# Fitting a nanobody to the Death on curing protein

Our starting design is a nanobody that sets all three of its binding loops, the CDRs, against a largely helical face of the bacterial Death on curing protein.

Target sequence: MKHLSKEQMMYLHSMAVKKTGGLDGIRDEGLLDSALNSPFQSFAGEELYPSIQAKAARLGFSIIKNHPFLDGNKRIGMLAMMVFLEINGIQLECSDEDIVDIGLGIASGKYEDDYIIDWIISCSNNS

Starting nanobody: EVQLVESGGGLVQPGGSLRLSCAASGFTGNFIAMSWVRQAPGKGLEWVATIISVGGFTDYVDSVKGRFTISRDNAKKSLYLQMNSLRAEDTAVYYCAKGIFPGDVYYFDYRGQGTLVTVSS

Predicted complex (target, then binder):
């Protein structure tokens, strides 16, 4: 399974904020490390997030909720989720409106892991 | 199977323009990110430009900034490179590739034969 490194995440973040003129930079490096590691946590010898979809959902959720960057945390959370899915062989077919809705719903507390996983499954190719 | 097919190369004078195209097939979705890379005769691969579909973000190698424009059409699953103010040093085989990160994410994602651009008077 392919992972996003901290360096790769920082590159994606810089691109995401560059267009809008937002602040580039990390607010809390420990919270960024926590978000990057959270999809791969286990309990009692079992992964908490065993599927690629569950890991992607947890990654995006953790970035948005942990707020590790100075700016653009919703944008980078959704971008990281989608990039993680693609590098692991899952292509989403979803609208820009859906992506905005999911990101806002995570930030507001409306959506949690289960909803996000279901959304990913509904938007992915099940061939 | 996934296939990437480049086209639009040719012989052009310095200062001229070309528009390269890349068609993707064997896919139901769209790649999050696509890149152009090039290989000059006897040289290694050089990253040229990247576009990320979400948000329309682009990045370029310094030597082509202001002269080249990367774009994509997600409905046609196509990638484009508009090359203006071409110079002799732009002579290369140009490849489209699935990849995001300059210099270290070319996981053998370029699959086509490439398209030759020759800039010569």
């Amino acid at each position: 399974m392919k992972h996003l490194s901290k360096e790769q995440m920082m590159y994606l973040h810089s691109m995401a904020v560059k267009k809008t003129g937002g602040l580039d930079g990390i607010r809390d490096e420990g919270l960024l490390d926590s978000a990057l590691n959270s999809p791969f946590q286990s309990f009692a010898g079992e992964e908490l997030y065993p599927s690629i979809q569950a890991k992607a959902a947890r990654l995006g959720f953790s970035i948005i909720k942990n707020h590790p960057f100075l700016d653009g945390n919703k944008r980078i959370g959704m971008l990281a989720m989608m990039v993680f899915l693609e590098i692991n062989g899952i292509q989403l077919e979803c609208s820009d409106e859906d992506i905005v809705d999911i990101g806002l719903g995570i930030a507001s507390g409306k959506y949690e892991d289960d909803y996000i996983i279901d959304w990913i499954i509904s938007c992915s190719n099940n061939s | 199977e996934v296939q990437l097919v480049e086209s639009g190369g040719g012989l052009v004078q310095p200062g001229g323009s070309l528009r390269l195209s890349c068609a993707a097939s064997g896919f139901t979705g769209n790649f999050i990110a696509m890149s152009w890379v090039r290989q000059a005769p006897g040289k290694g691969l050089e990253w040229v430009a990247t576009i990320i579909s979400v948000g329309g973000f682009t990045d370029y190698v310094d030597s082509v900034k202001g002269r080249f424009t990367i774009s994509r059409d997600n409905a046609k699953k196509s990638l484009y490179l508009q090359m203006n103010s071409l110079r002799a040093e732009d002579t290369a085989v140009y490849y489209c590739a699935k990849g995001i990160f300059p210099g270290d994410v070319y996981y053998f994602d370029y699959r086509g034969q490439g398209t030759l651009v020759t800039v010569s008077s």

We number residues sequentially along each chain, without an antibody scheme. CDR1 lies by the target's Met82, Glu86 and Gln91. CDR2 covers target Met15, Ala16 and Lys19, while CDR3 rests its Phe101 among target Leu4, Gln8, Tyr11 and Leu12. All structures here are computed, and every verdict on binding is a prediction from them, not a measurement. Each candidate is built on the best design so far and compared with it.

## CDR3 and CDR2 along the helices

We begin with Ile100→Tyr + Phe101→His, and predicted binding is weaker. Beforehand, Ile100 touches target Val83 and Phe101 occupies the patch around target Leu12. More polar rings may suit these greasy surfaces poorly, but the candidate cannot be placed reliably, so its contacts are unknown.

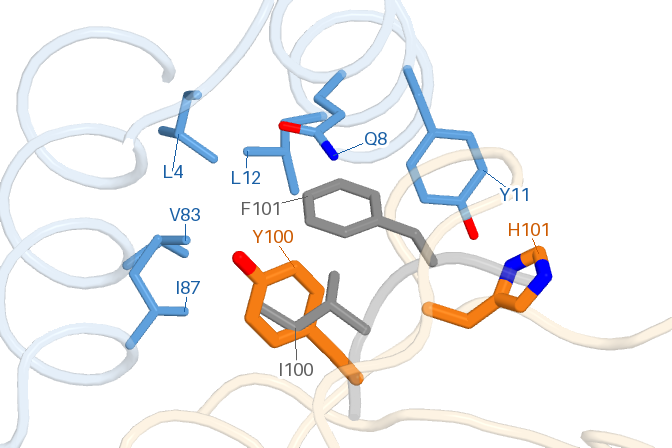
Ile100→Tyr + Phe101→His, with old side chains gray, new ones orange, and target residues, including Tyr11, Leu12 and Val83, blue. Here and below, any dashes link polar atoms that lie close in one sampled model; the text goes by what most predictions agree on, which may be fewer bonds.

With Thr58→Ser, the ranking is essentially unchanged. Either side chain only grazes target Met15, so threonine's extra methyl group seems to matter little. We stay with the starting design.

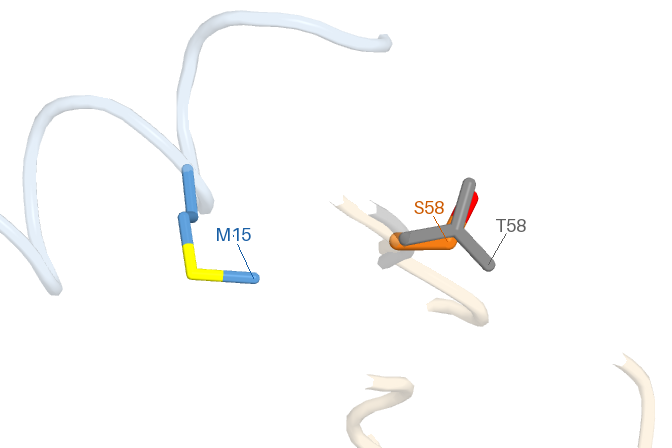
Thr58→Ser beside target Met15.

Next comes Lys98→Tyr + Tyr107→Trp, which ranks lower. Lys98 originally lies against target Glu86, and Tyr107 brushes target Gln8. Removing a positive charge beside a glutamate could be costly, though we have no trustworthy pose and cannot separate the substitutions.

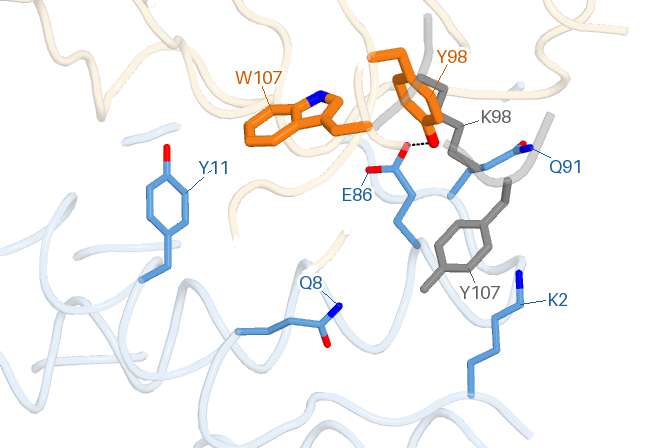
Lys98→Tyr + Tyr107→Trp near target Gln8, Tyr11, Glu86 and Gln91.

Phe57→Leu + Ile100→Leu leaves predicted affinity about level. Leu57 still covers target Met15, Ala16 and Lys19, while position 100 shifts from target Val83 to Leu12. The binder's Asp59 picks up target Met15, but CDR1 loses contacts, perhaps an even trade. We set the pair aside.

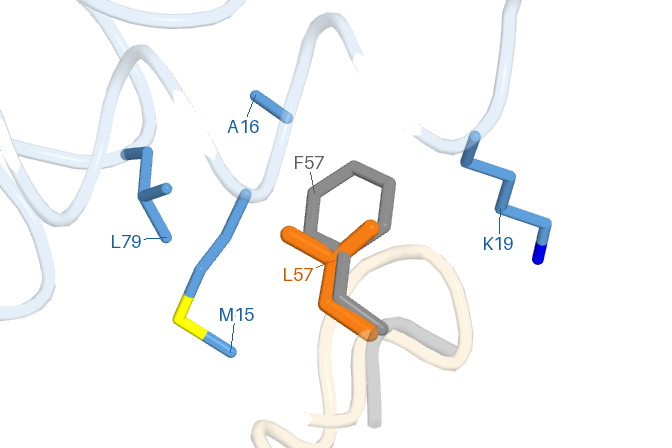
Phe57→Leu with target Met15, Ala16, Lys19 and Leu79.

When we try Tyr107→Gly, the modelled interaction gets weaker. The tyrosine's faint contact with target Gln8 hardly explains this, and no dependable pose emerges. Possibly the ring supports the shape of CDR3 in a way flexible glycine cannot.

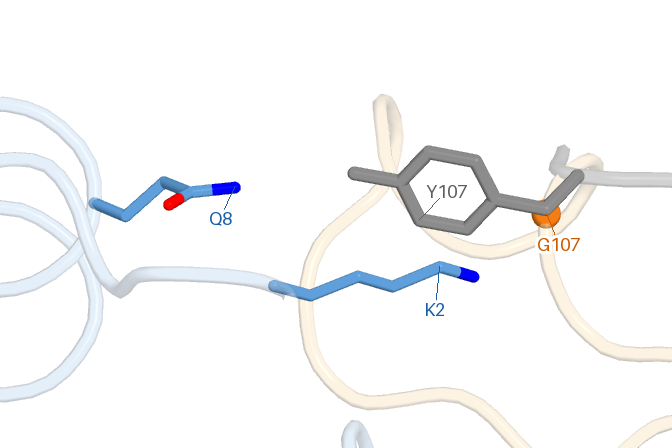
Tyr107→Gly near target Lys2 and Gln8.

## CDR1 and the target loop around Gln91

Asn30→Leu is predicted to bind about as well as the start. Asparagine only skims target Glu86 and Gln91. With leucine, the binder's backbone at positions 28 and 30 hydrogen-bonds to Gln91, but a bond to target Glu93 disappears, as does packing by the binder's Lys98 and Ile100. We keep asparagine.

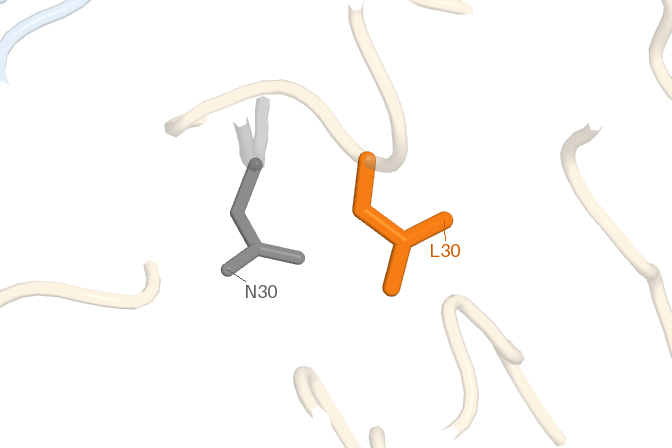
Asn30→Leu, with the old binder superimposed on the new pose.

Thr28→His makes no clear difference to the ranking. Threonine's hydrogen bond to target Asn125 gives way to glancing contacts with Gln91 and Glu93, while CDR2 gains contacts elsewhere. That bond appears dispensable or compensated, and the start remains the best design so far.

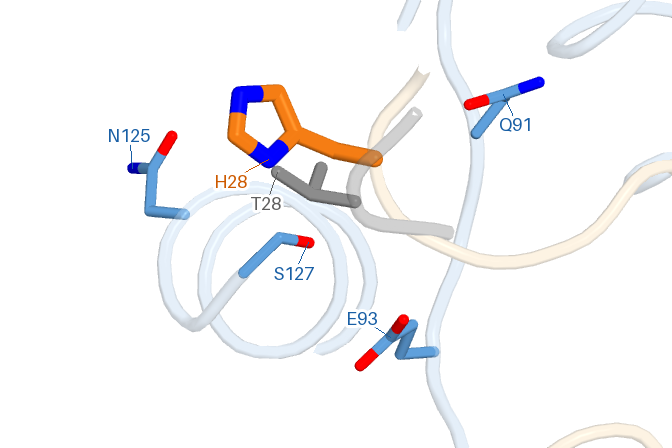
Thr28→His among target Gln91, Glu93, Asn125 and Ser127.

## The helical face from Tyr11 to Ile99

Now take Asp59→Gln: predicted affinity increases sharply. The aspartate hydrogen-bonds to target Tyr11, whereas the longer, neutral glutamine lies across Tyr11 and Met15 and hydrogen-bonds to target Lys18. CDR2 also gains target Arg75 and Leu79, although some contacts with target Glu86 and Glu93 go. Reaching Lys18 while covering its neighbours plausibly drives the gain, and we carry Gln59 forward.

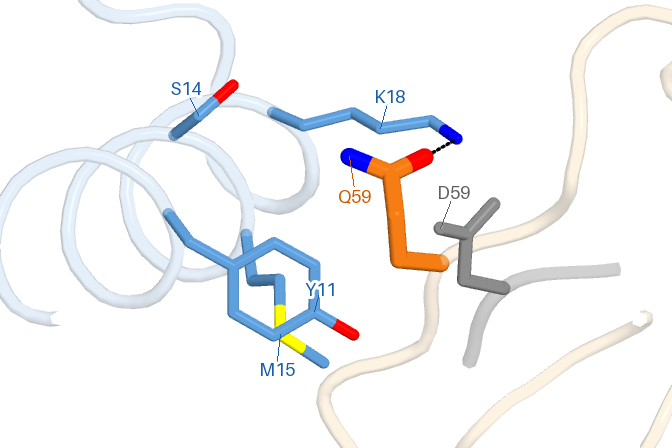
Asp59→Gln with target Tyr11, Ser14, Met15 and Lys18.

Adding Val54→Phe + Phe57→Leu makes the modelled interaction stronger. Phe54 keeps valine's contact with target Met82 and extends to Ile99. Leu57 gives up target Arg75 and Leu79 but holds Met15, Ala16 and Lys19. The pair may distribute hydrophobic bulk more suitably, and both substitutions join the best design so far.

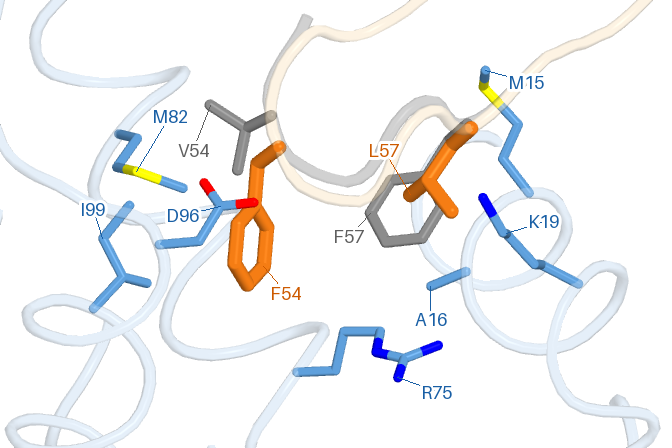
Val54→Phe + Phe57→Leu facing target Met15, Ala16, Lys19, Met82 and Ile99.

Pro102→Tyr ranks far lower. Both residues touch target Tyr11, but the binder's neighbouring Phe101 now loses target Leu4, Gln8 and Tyr11, and new backbone hydrogen bonds elsewhere do not make up for it. Proline's rigidity probably holds that phenylalanine in position, so proline stays.

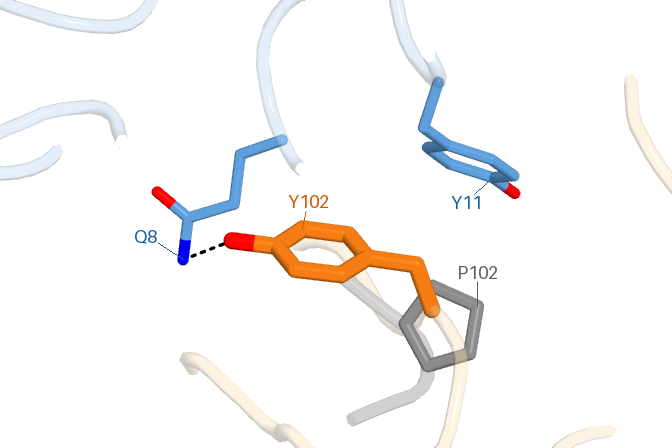
Pro102→Tyr beside target Gln8 and Tyr11.

With Phe31→Leu + Phe54→Val, predicted affinity decreases. Position 31 is peripheral with either side chain, while valine falls short of target Ile99. The backbone hydrogen bond from the binder's Ile32 to target Glu86 also goes. This fits a benefit from the ring at 54, although either substitution could contribute.

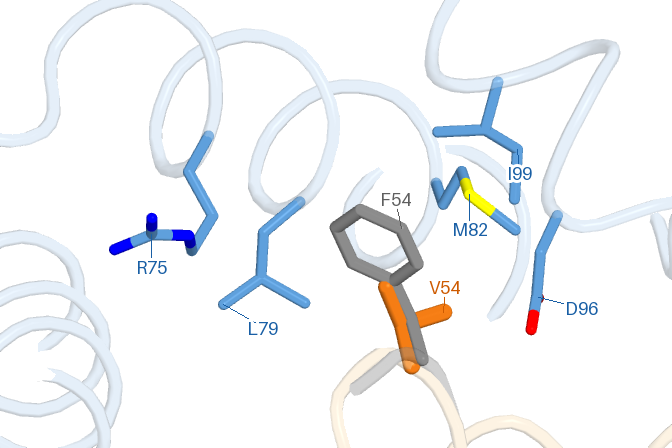
Phe54→Val near target Leu79, Met82 and Ile99.

The candidate Phe54→Tyr + Gln59→Phe is predicted to bind worse. Tyr54 adds target Arg75 and Leu79 to its contacts. Phe59 adds target Leu12 but cannot hydrogen-bond to Lys18, and the binder's Ile52 leaves target Met15. Broader packing may not repay the lost polar partner, though the new hydroxyl could also be responsible. We retain Phe54 and Gln59.

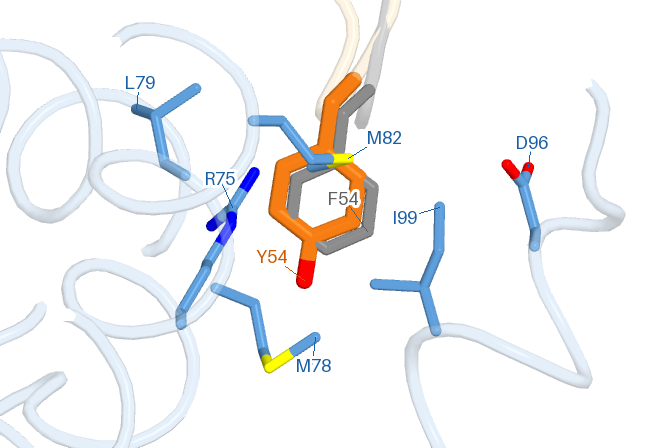
Phe54→Tyr among target Arg75, Leu79, Met82 and Ile99.

## Around the target's Glu86, Lys18 and Leu12

For Ile32→Leu, predicted binding is stronger. Leucine keeps target Met82 and Glu86 and also lies against Val83, although its backbone bond to Glu86 is absent here. The binder's Lys98 forms a salt bridge with that glutamate, and its Gly55 backbone bonds to target Asp96. Moving the side chain's branch point seems to let the surroundings settle, and we keep Leu32.

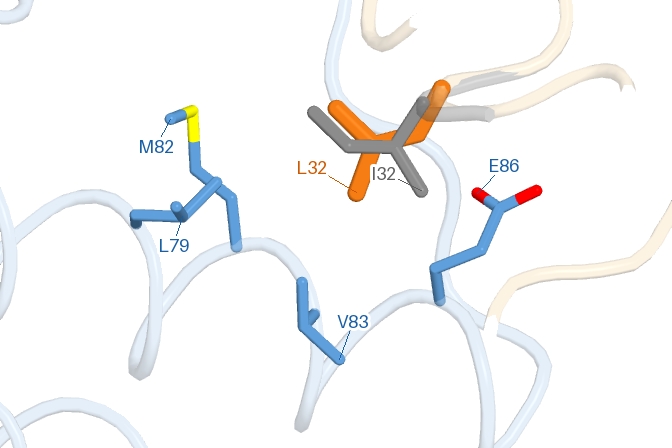
Ile32→Leu against target Leu79, Met82, Val83 and Glu86.

Gly56→Ser + Gln59→Asp ranks higher. Position 56 stays at the fringe of target Lys19. Aspartate, unlike in the starting design, now lies across target Tyr11 and Met15 and forms a salt bridge with Lys18, besides hydrogen-bonding to Tyr11. The binder's Asp104 gains a hydrogen bond to target Gln8, while the bond to target Asp96 is lost.

So why can both directions at position 59 accompany a gain? Perhaps what counts is engaging Lys18, which aspartate can do in these altered surroundings. Ser56 may help, and we carry both substitutions forward.

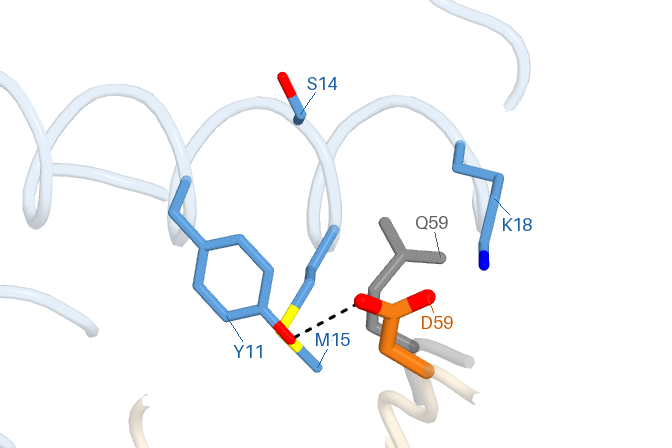
Gln59→Asp with target Tyr11, Ser14, Met15 and Lys18.

With Ile100→Leu + Phe101→Ser, the modelled interaction gets much weaker. Leu100 trades target Val83 for Leu12, and serine keeps only Tyr11 from the broad target patch that phenylalanine covers. The salt bridge to target Glu86 breaks too. Since Leu100 appears earlier in a neutral pair, the missing ring is the likelier cause. We keep neither substitution.

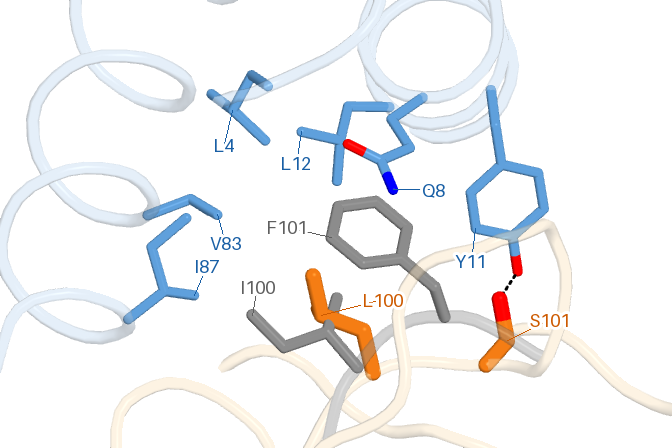
Ile100→Leu + Phe101→Ser among target Leu4, Gln8, Tyr11, Leu12 and Val83.

## The whole interface

The best design overall carries Ile32→Leu + Val54→Phe + Gly56→Ser + Phe57→Leu, with position 59 back at aspartate. It ranks far higher than the start, and its interface is predicted with confidence.

Final nanobody: EVQLVESGGGLVQPGGSLRLSCAASGFTGNFLAMSWVRQAPGKGLEWVATIISFGSLTDYVDSVKGRFTISRDNAKKSLYLQMNSLRAEDTAVYYCAKGIFPGDVYYFDYRGQGTLVTVSS

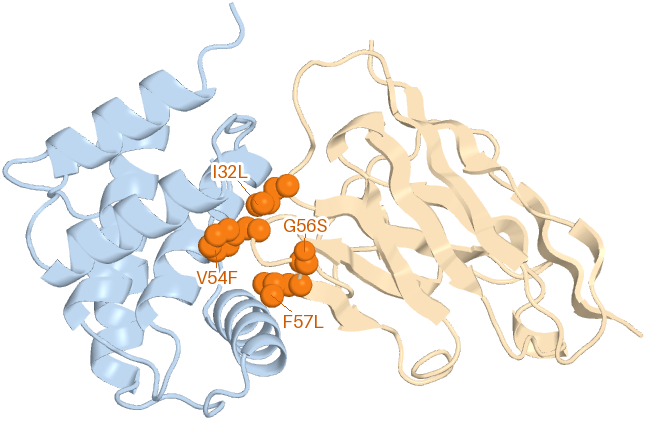
The final complex, with the target pale blue, the binder pale orange, and side chains that differ from the start as orange spheres.

So what does this target want? The predictions favor a hydrophobic centre: the binder's Phe101 spanning target Leu4, Tyr11, Leu12 and Val83, leucine at 32 against target Met82 and Val83, and phenylalanine at 54 reaching target Ile99. Aliphatic side chains at binder positions 52, 57 and 100 complete that surface.

Around it, they favor polar partners for the target's charges: lysine at 98 for Glu86, and glutamine or aspartate at 59, provided it reaches Lys18. They argue against small or polar residues at binder position 101, and against giving up Pro102 or Tyr107, which may shape CDR3. Aromatic rings at 59 or 98 also look unfavorable, though we see those only alongside other substitutions.